# Side-chain replacements in a minibinder against S-adenosylmethionine decarboxylase

The target is a bacterial S-adenosylmethionine decarboxylase.

Target sequence: MKIHDQYIDLAPTIIRKRLVIEGISSETFTKESMNKYMIELSKLMNMTIVSEPSFNFDIKYGLSSYMCWKESGMHIYTWEKNNDRPNFFSIDIYTCKDFDVSNIIKFTSNSFSIEELTWKY

Starting binder sequence: SVSERELRRILRQLKRSKDRNAAFRFLRQFFGDKALREFKRAYRRSGSRSFRSFLRLFARFVRELN

Folding the sequences together gives this model.
């Protein structure tokens, strides 16, 4: 067994693309608004939808959702505003297919009544 | 919609926490503002004062939404 002390790309020919998108919304996230976003994003990215988005609610962590694509998938966590935090969301996209980051960010910026948006590619 | 398994999990969390606001957040986020307002109205009309009766009303309300 060999464990590296730092990240090393063990398979350079395998496409592994990750995108993190986070933001603050002026509105509370709902199953309906998240479902619409996830379906429309899937179409924008030309992803093959394997199943409809699945949703979970937890008292501590709030509303979350995940969606499987043939090419991988996405996961969204949301936090409802309270005295210590804004309406916040965090999106993880993982895929073995190339995508247009600018296009995704533009689409997301026009969703959820977003006040602030940041991302990491 | 919410499966019976998912509802029982939420009820277990609510029973442990005794947090009415978490129940309100669930209704708002899963079913929307209208559902939350309707539940709050039903709760006020019920005259319920205990968390146990609150939770029983909440569970019935969610099941009826399905």
């Amino acid at each position: 067994m060999k464990i590296h002390d730092q990240y090393i790309d063990l398979a350079p020919t395998i496409i592994r693309k990750r995108l993190v998108i986070e933001g603050i919304s002026s509105e509370t996230f709902t199953k309906e608004s998240m479902n619409k976003y996830m379906i429309e994003l899937s179409k924008l990215m030309n992803m093959t939808i394997v199943s409809e988005p699945s949703f979970n609610f937890d008292i501590k962590y709030g509303l979350s959702s995940y969606m499987c694509w043939k090419e991988s998938g996405m996961h969204i966590y949301t936090w409802e505003k309270n005295n210590d935090r804004p309406n916040f969301f965090s999106i993880d996209i993982y895929t073995c297919k190339d995508f247009d980051v600018s296009n995704i960010i533009k689409f997301t910026s026009n969703s959820f009544s977003i006040e602030e948006l940041t991302w990491k590619y | 919609s919410v499966s019976e398994r998912e509802l029982r999990r939420i009820l277990r969390q609510l029973k442990r926490s005794k947090d009415r606001n978490a129940a309100f957040r669930f209704l708002r986020q899963f079913f929307g503002d209208k559902a939350l307002r309707e539940f709050k109205r039903a709760y006020r009309r019920s005259g319920s004062r205990s968390f146990r009766s609150f939770l029983r009303l909440f569970a019935r309300f969610v099941r009826e939404l399905n």

All structures and changes in binding described here are computational predictions, not experimental observations.

## Mutant 1: E6Q + I10V

The starting binder is the first working design. In its helix 1, E6 grazes target F55 and I10 rests against target F57. With E6Q + I10V, predicted affinity is essentially unchanged. Q6 hydrogen-bonds to the backbone of target F55, while the shorter V10 only just reaches F57, so a gain may offset a loss. Neither replacement is kept.

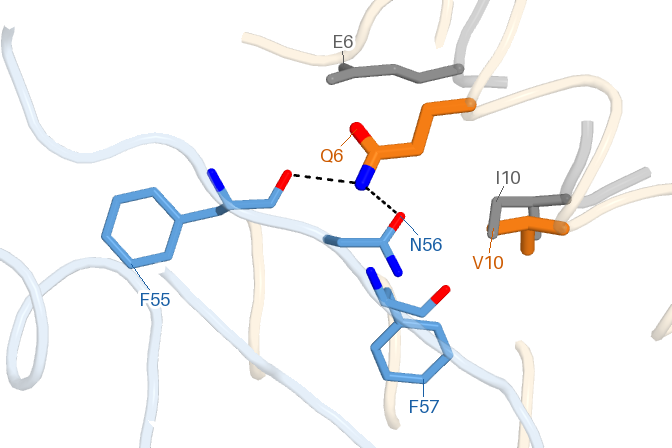
E6Q + I10V near target F55, N56 and F57, with old side chains in gray, new ones in orange and target residues in blue. Only one of the repeated predictions is pictured each time, with dashes for its possible hydrogen bonds; the discussion ignores those that don't recur across predictions.

## Mutant 2: E6Q + I10V + L27V

The same pair is joined by L27V, at a helix 2 position with no steady target contact. The predicted effect is again neutral, and the working design stands. Binder Q6 now hydrogen-bonds to target N56, and R9 loses its bond to the backbone of target F57. V27 remains outside the interface, which may explain why it is tolerated.

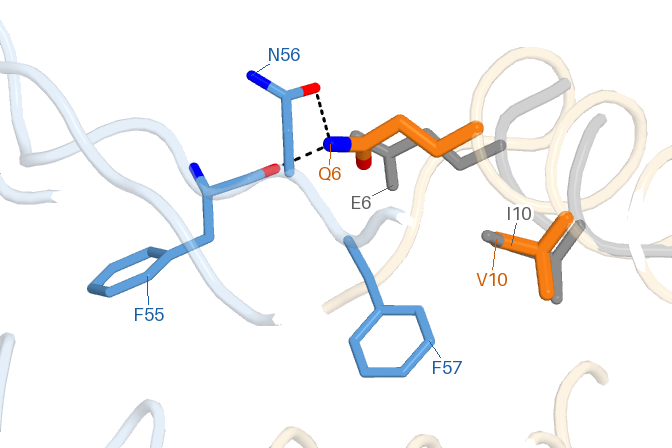
E6Q + I10V beside target F55, N56 and F57.

## Mutant 3: A22M + R25W + F26E

Along helix 2, binder A22 lies against target I59, R25 against target E80, and F26 against target F57. A22M + R25W + F26E is less likely to bind, by the model, and is discarded. It has no reliable bound position. Placing a carboxylate against an aromatic ring is a plausible cost, but the two bulkier side chains could also interfere.

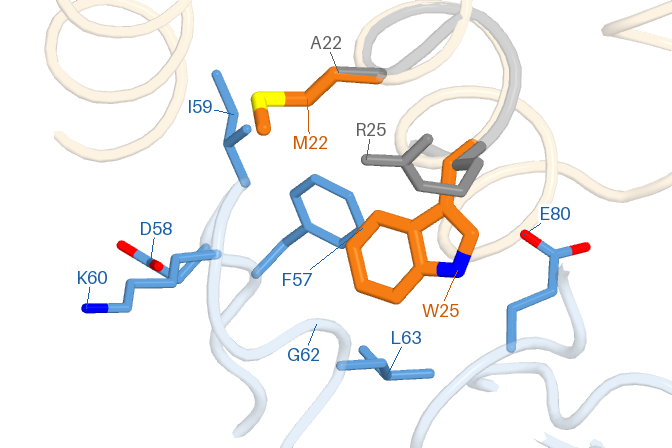
R25W + A22M laid onto the working design's pose, near target F57, I59 and E80.

## Mutant 4: R9I + F30M

Binder R9, in helix 1, hydrogen-bonds to target N56 and the backbone of F57. Binder F30, in helix 2, nestles among target K31, F55, F57 and L63. R9I + F30M leaves the modelled interaction about as strong as before and is not adopted. I9 makes no lasting contact, and M30 only brushes target K31, F57 and L63. The contacts do not explain why these losses cost so little.

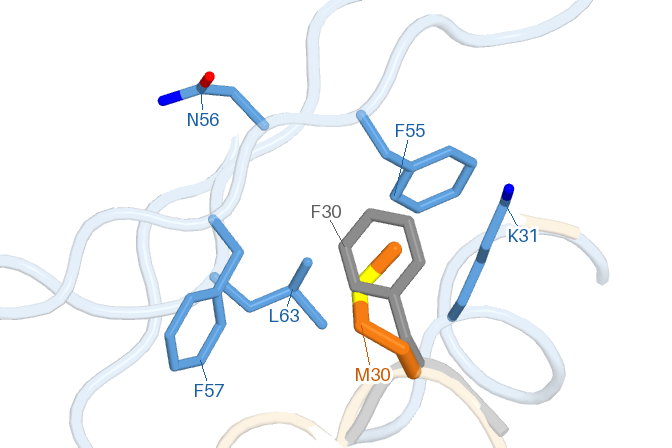
F30M among target K31, F55, F57 and L63.

## Mutant 5: Q13R + F26Y + Q29K

In helix 1, Q13 hydrogen-bonds to target D58 and the backbone of I59, and also leans on I59. In helix 2, F26 meets target F57, while Q29 touches target T28 and L63 and bonds to the backbones of F29 and K31. Predicted affinity decreases with Q13R + F26Y + Q29K, so the set is dropped. The model cannot place this mutant confidently. Added positive charge or the tyrosine hydroxyl could be responsible.

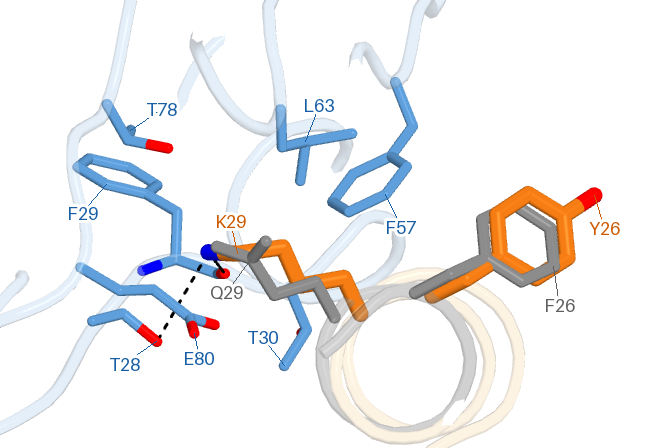
Q29K + F26Y near target T28, F29, F57 and L63.

## Mutant 6: F30D

F30D alone exchanges the binder ring lying among target K31, F55, F57 and L63 for a short acidic side chain. The predicted effect is negative, and F30 stays. No dependable complex emerges, probably because a carboxylate gives up favorable interactions with water on entering such a hydrophobic patch.

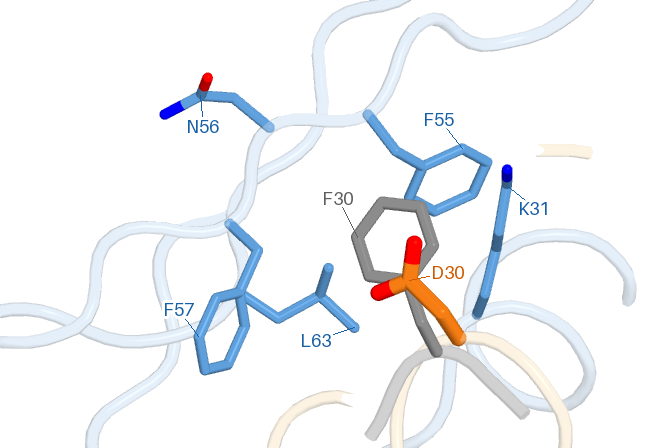
F30D with target K31, F55, F57 and L63.

## Mutant 7: S1A + R9L

The binder's N-terminal S1 bonds through its backbone to target K31, and R9 bonds to target N56 and F57. By the model, S1A + R9L is about as likely to bind as the working design, which is retained. A1 preserves the backbone bond, and L9 skims target N56. Binder E6 gains a salt bridge to target K31, and Q13 trades its bond to target D58 for one to the F57 backbone. These shifts may compensate for the missing arginine.

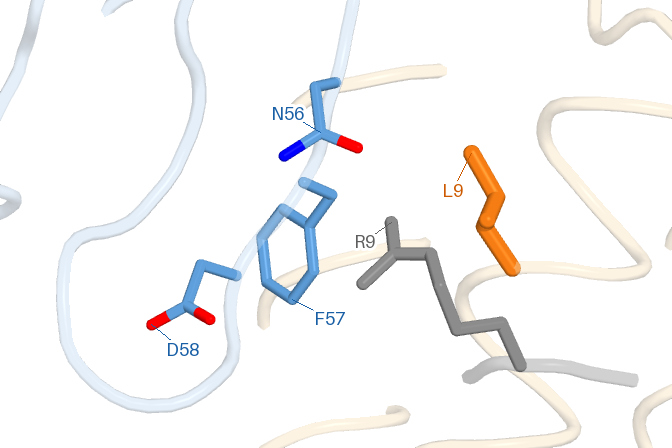
R9L beside target N56, F57 and D58.

## Mutant 8: R9G + S17Q + F26K

R9G + S17Q + F26K alters the binder's hydrogen-bonding R9, its helix 1 residue S17, which lightly touches target I59, and its ring against target F57. The modelled interaction gets weaker, and the mutant is set aside. Its placement is uncertain. Lysine probably suits target F57 poorly, and glycine may also loosen helix 1.

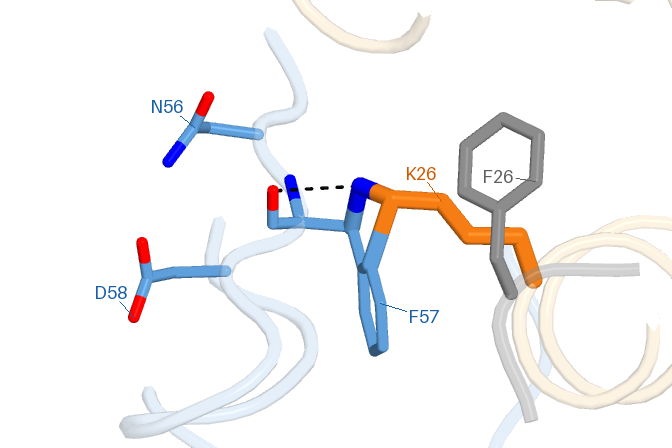
F26K near target N56, F57 and D58.

## Mutant 9: Q29A + D33S

Binder Q29 contacts target T28, F29, K31 and L63, whereas D33, in helix 3, has no steady partner on the target. With Q29A + D33S, predicted affinity increases, and this becomes the working design.

A29 keeps the backbone-to-backbone bond with target K31 and now sits against F57. Elsewhere, binder R9 loses its bond to target F57, Q13 its bond to target D58, and R28 its salt bridge to target E80. A small residue at 29 may let helix 2 settle more snugly, although D33S could also contribute.

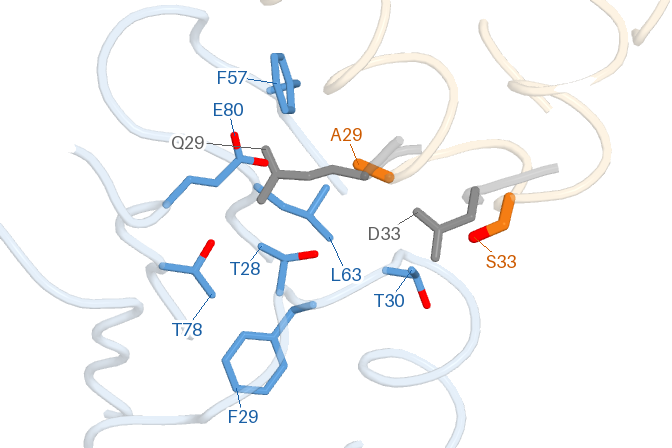
Q29A + D33S, shown with target T28, F29, F57 and L63.

## Mutant 10: F26L

F26L substitutes a branched aliphatic group for the binder ring that meets target F57. The modelled interface deteriorates, so F26 is retained. L26 still touches target F57, but binder I10 no longer does, and the bonds from S1 to target K31 and from Q13 to target I59 disappear. The ring may help position the whole binder.

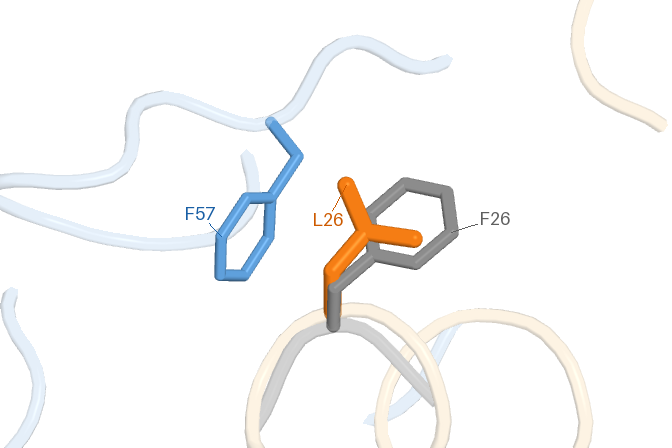
F26L next to target F57.

## Mutant 11: R25L + R28S

In the working design, R25 forms a salt bridge with target E80 and bonds to the backbone of I59. Its helix 2 neighbor R28 hydrogen-bonds to target T28. R25L + R28S is far less likely to bind, by the model, and is rejected. No convincing bound arrangement is found. Leucine cannot reproduce the polar links of R25, a likely cost, though the two replacements are not tested separately.

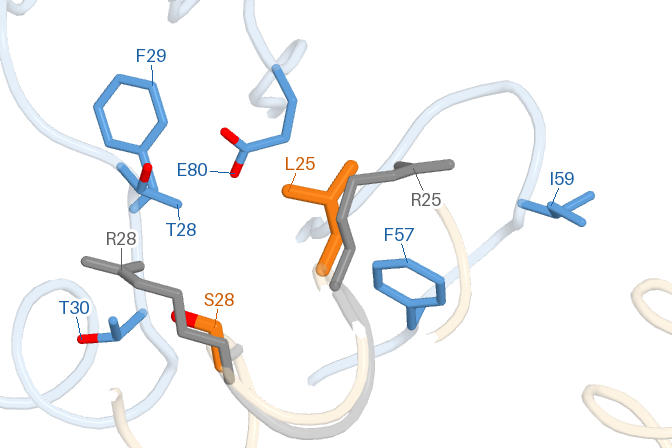
R25L + R28S near target T28, I59 and E80.

## Mutant 12: S1Q + R25M + A29L

Binder S1 bonds to target K31, R25 links target I59 and E80, and A29 meets target K31 and F57. The predicted effect of S1Q + R25M + A29L is negative, and none is carried forward. Q1 hardly reaches target K31, M25 lies against target F57 and E80 without polar bonds, and L29 keeps the contacts of alanine. Binder R9 regains target F57 and R28 switches from target T28 to E80, apparently too little to offset the lost bonds or added bulk.

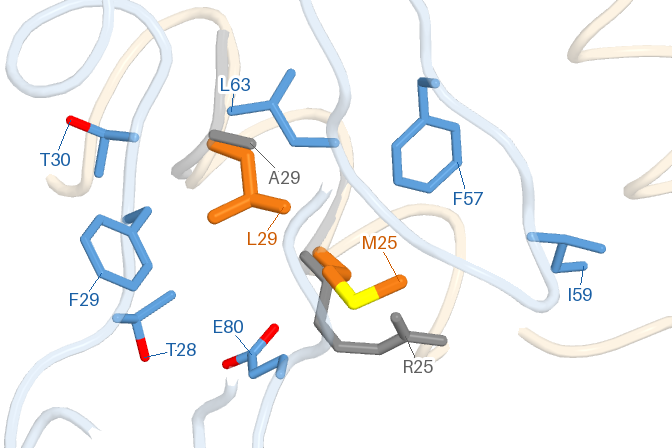
A29L + R25M among target T28, F57, I59 and E80.

## Mutant 13: F26N

F26N puts a small polar amide where the binder's phenylalanine rests on target F57. Predicted affinity decreases, and the working design is unchanged. N26 still contacts target F57, so the partners alone do not explain the result. An amide presumably offers that ring less nonpolar surface.

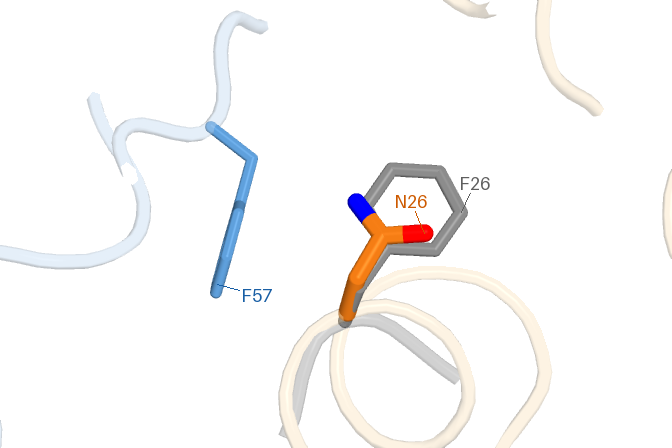
F26N beside target F57.

## Mutant 14: R16Q + A29R

Binder R16, in helix 1, has no persistent target contact, while A29 adjoins target K31 and F57. With R16Q + A29R, the modelled interaction gets weaker, and the pair is dropped.

R29 nevertheless keeps both partners, touches target T28, hydrogen-bonds to F29 and T78, and forms a salt bridge with E80. Binder R9 and Q13 recover bonds, while R28 loses its bond to target T28. The richer contacts do not account for the outcome. Confining and desolvating arginine may be costly, or R16Q may matter indirectly.

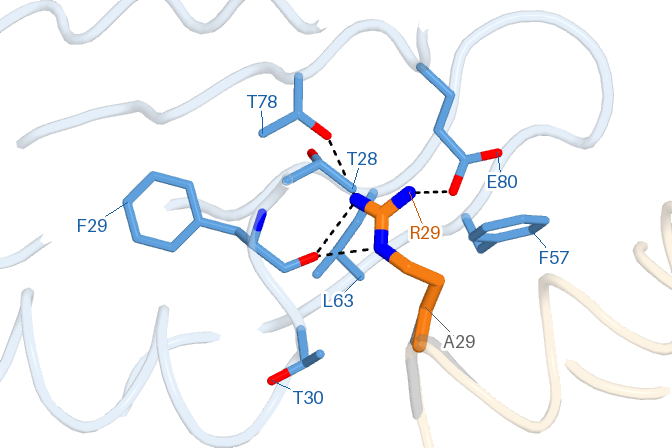
A29R with target T28, F29, F57, T78 and E80.

## Mutant 15: Q13E + A29E + F30S

Binder Q13 engages target I59, A29 sits by target F57, and F30 covers target F55, F57 and L63. Predicted affinity decreases sharply with Q13E + A29E + F30S, which is discarded. The model finds no trustworthy complex. Adding charges while removing a hydrophobic side chain probably mismatches this largely nonpolar surface.

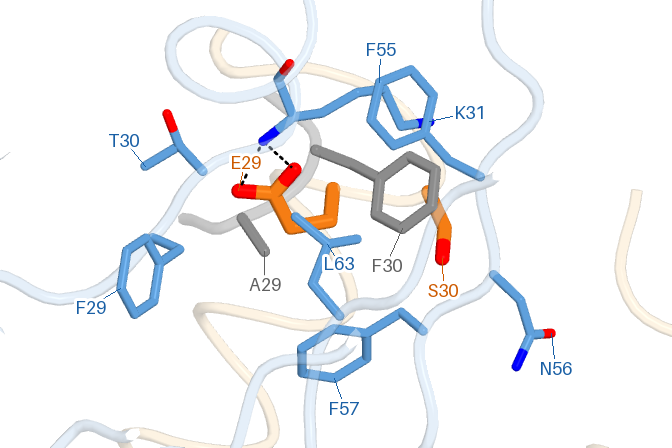
A29E + F30S near target K31, F55, F57 and L63.

## Mutant 16: F30M

F30M now comes alone, replacing the binder ring among target K31, F55, F57 and L63. The modelled interface improves, and M30 enters the working design.

Methionine touches target K31, F57 and L63 only lightly, but binder R9 regains its bond to the target F57 backbone, and Q13 its bond to target D58. A flexible hydrophobic chain may let helix 1 seat better. The same replacement brings no predicted gain in mutant 4, where it accompanies R9I and lacks Q29A + D33S, so context appears to matter.

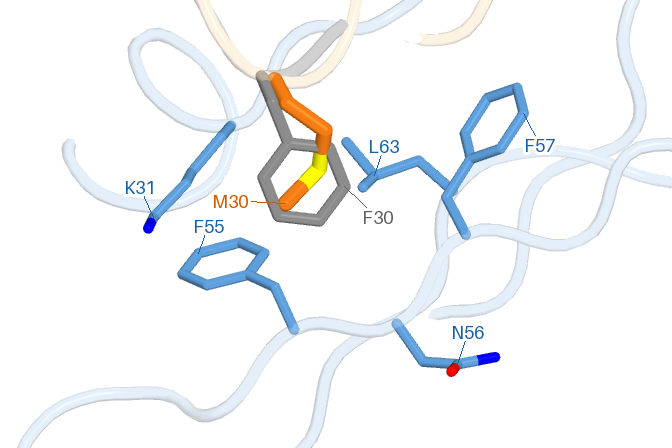
F30M beside target K31, F55, F57 and L63.

## Mutant 17: I10F

Binder I10 now rests against target I59, and I10F enlarges it to an aromatic ring. Predicted affinity holds about level, so I10 stays. F10 reaches both target F57 and I59, but R9 loses its bond to the target F57 backbone. The two effects may cancel.

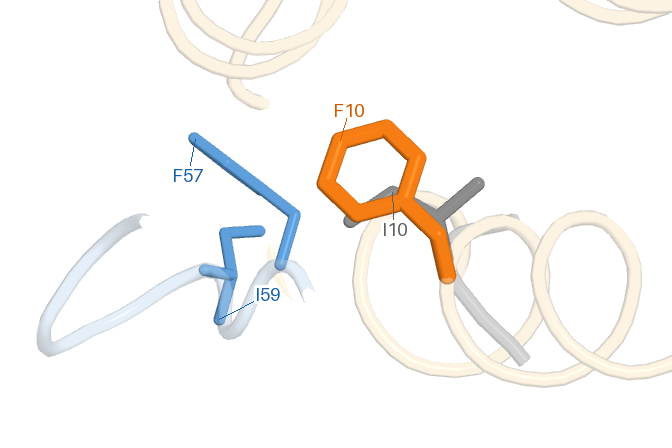
I10F with target F57 and I59.

## Mutant 18: I10F + A22G + R49K

Binder I10 and A22 both touch target I59, while R49 lies in a loop with no steady target contact. I10F + A22G + R49K is more likely to bind, by the model, and becomes the working design.

F10 again spans target F57 and I59, and R9 again loses its backbone partner. G22 grazes the same target residues, and binder L14 now closes onto target I59. Since I10F alone is neutral, the gain seems to require at least one of the other replacements. Glycine may make room around I59, but its role is not isolated.

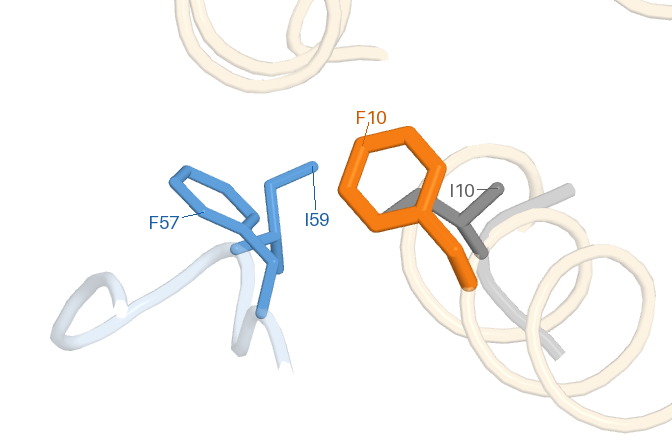
I10F alongside target F57 and I59.

## Mutant 19: S1Y + G22M + F26M

Binder S1 bonds to target K31, G22 skirts target F57 and I59, and F26 presses on target F57. The predicted effect of S1Y + G22M + F26M is strongly negative, and the working design stands. The mutant cannot be placed with confidence. Crowding at 22 and loss of the ring at 26 would both fit earlier results, although S1Y may add to the cost.

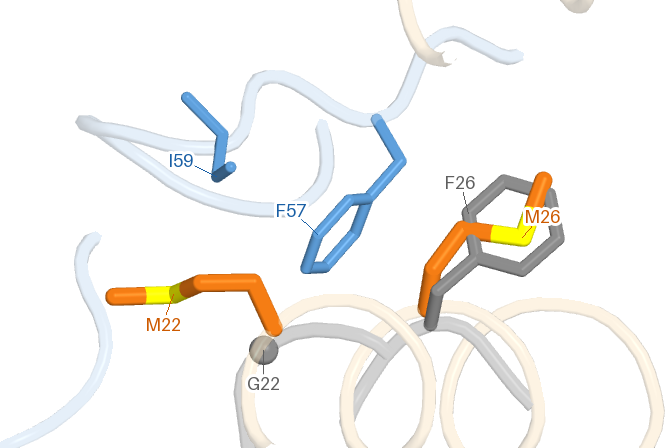
G22M + F26M near target F57 and I59.

## The final design: I10F + A22G + Q29A + F30M + D33S + R49K

Mutant 18 is the best design overall, with a confidently modelled interface and a predicted affinity far above that of the starting binder.

Final binder sequence: SVSERELRRFLRQLKRSKDRNGAFRFLRAMFGSKALREFKRAYRRSGSKSFRSFLRLFARFVRELN

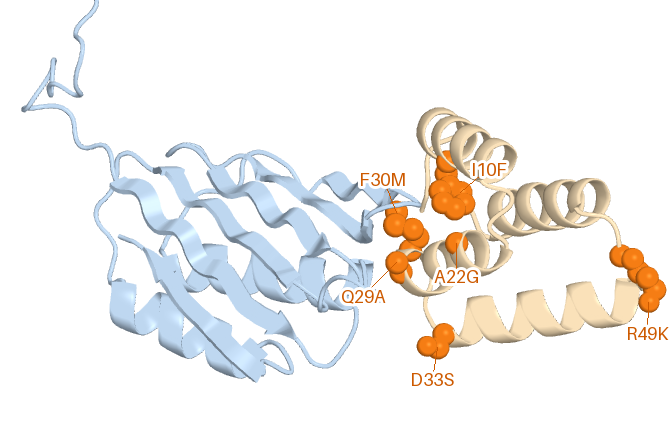
The final complex, with the target in pale blue, the binder in pale orange and side chains that differ from the start as orange spheres.

## What this target wants from a binder

The predictions favor hydrophobic cover for target F57 and I59, supplied by binder F10, L14, F26, A29 and M30. Position 26 appears to need phenylalanine, since every mutant that replaces it fares worse, including the single replacements with leucine and asparagine. Position 30 favors a nonpolar side chain, with methionine ahead of phenylalanine once Q29A + D33S is present. Small residues are favored at 22 and 29, though that evidence comes from combined replacements.

Around this core, the predictions favor keeping binder R25 for target E80 and the I59 backbone, and binder Q13 for target D58 and I59. Backbone bonds from binder positions 1 and 29 hold target K31. Binder R9 bonds to target N56 but seems more replaceable.

The model argues against charged residues at binder positions 26, 29 and 30, bulk at 22, and removing R25 and R28 together. It rewards the fit of the whole interface more consistently than the addition of hydrogen bonds.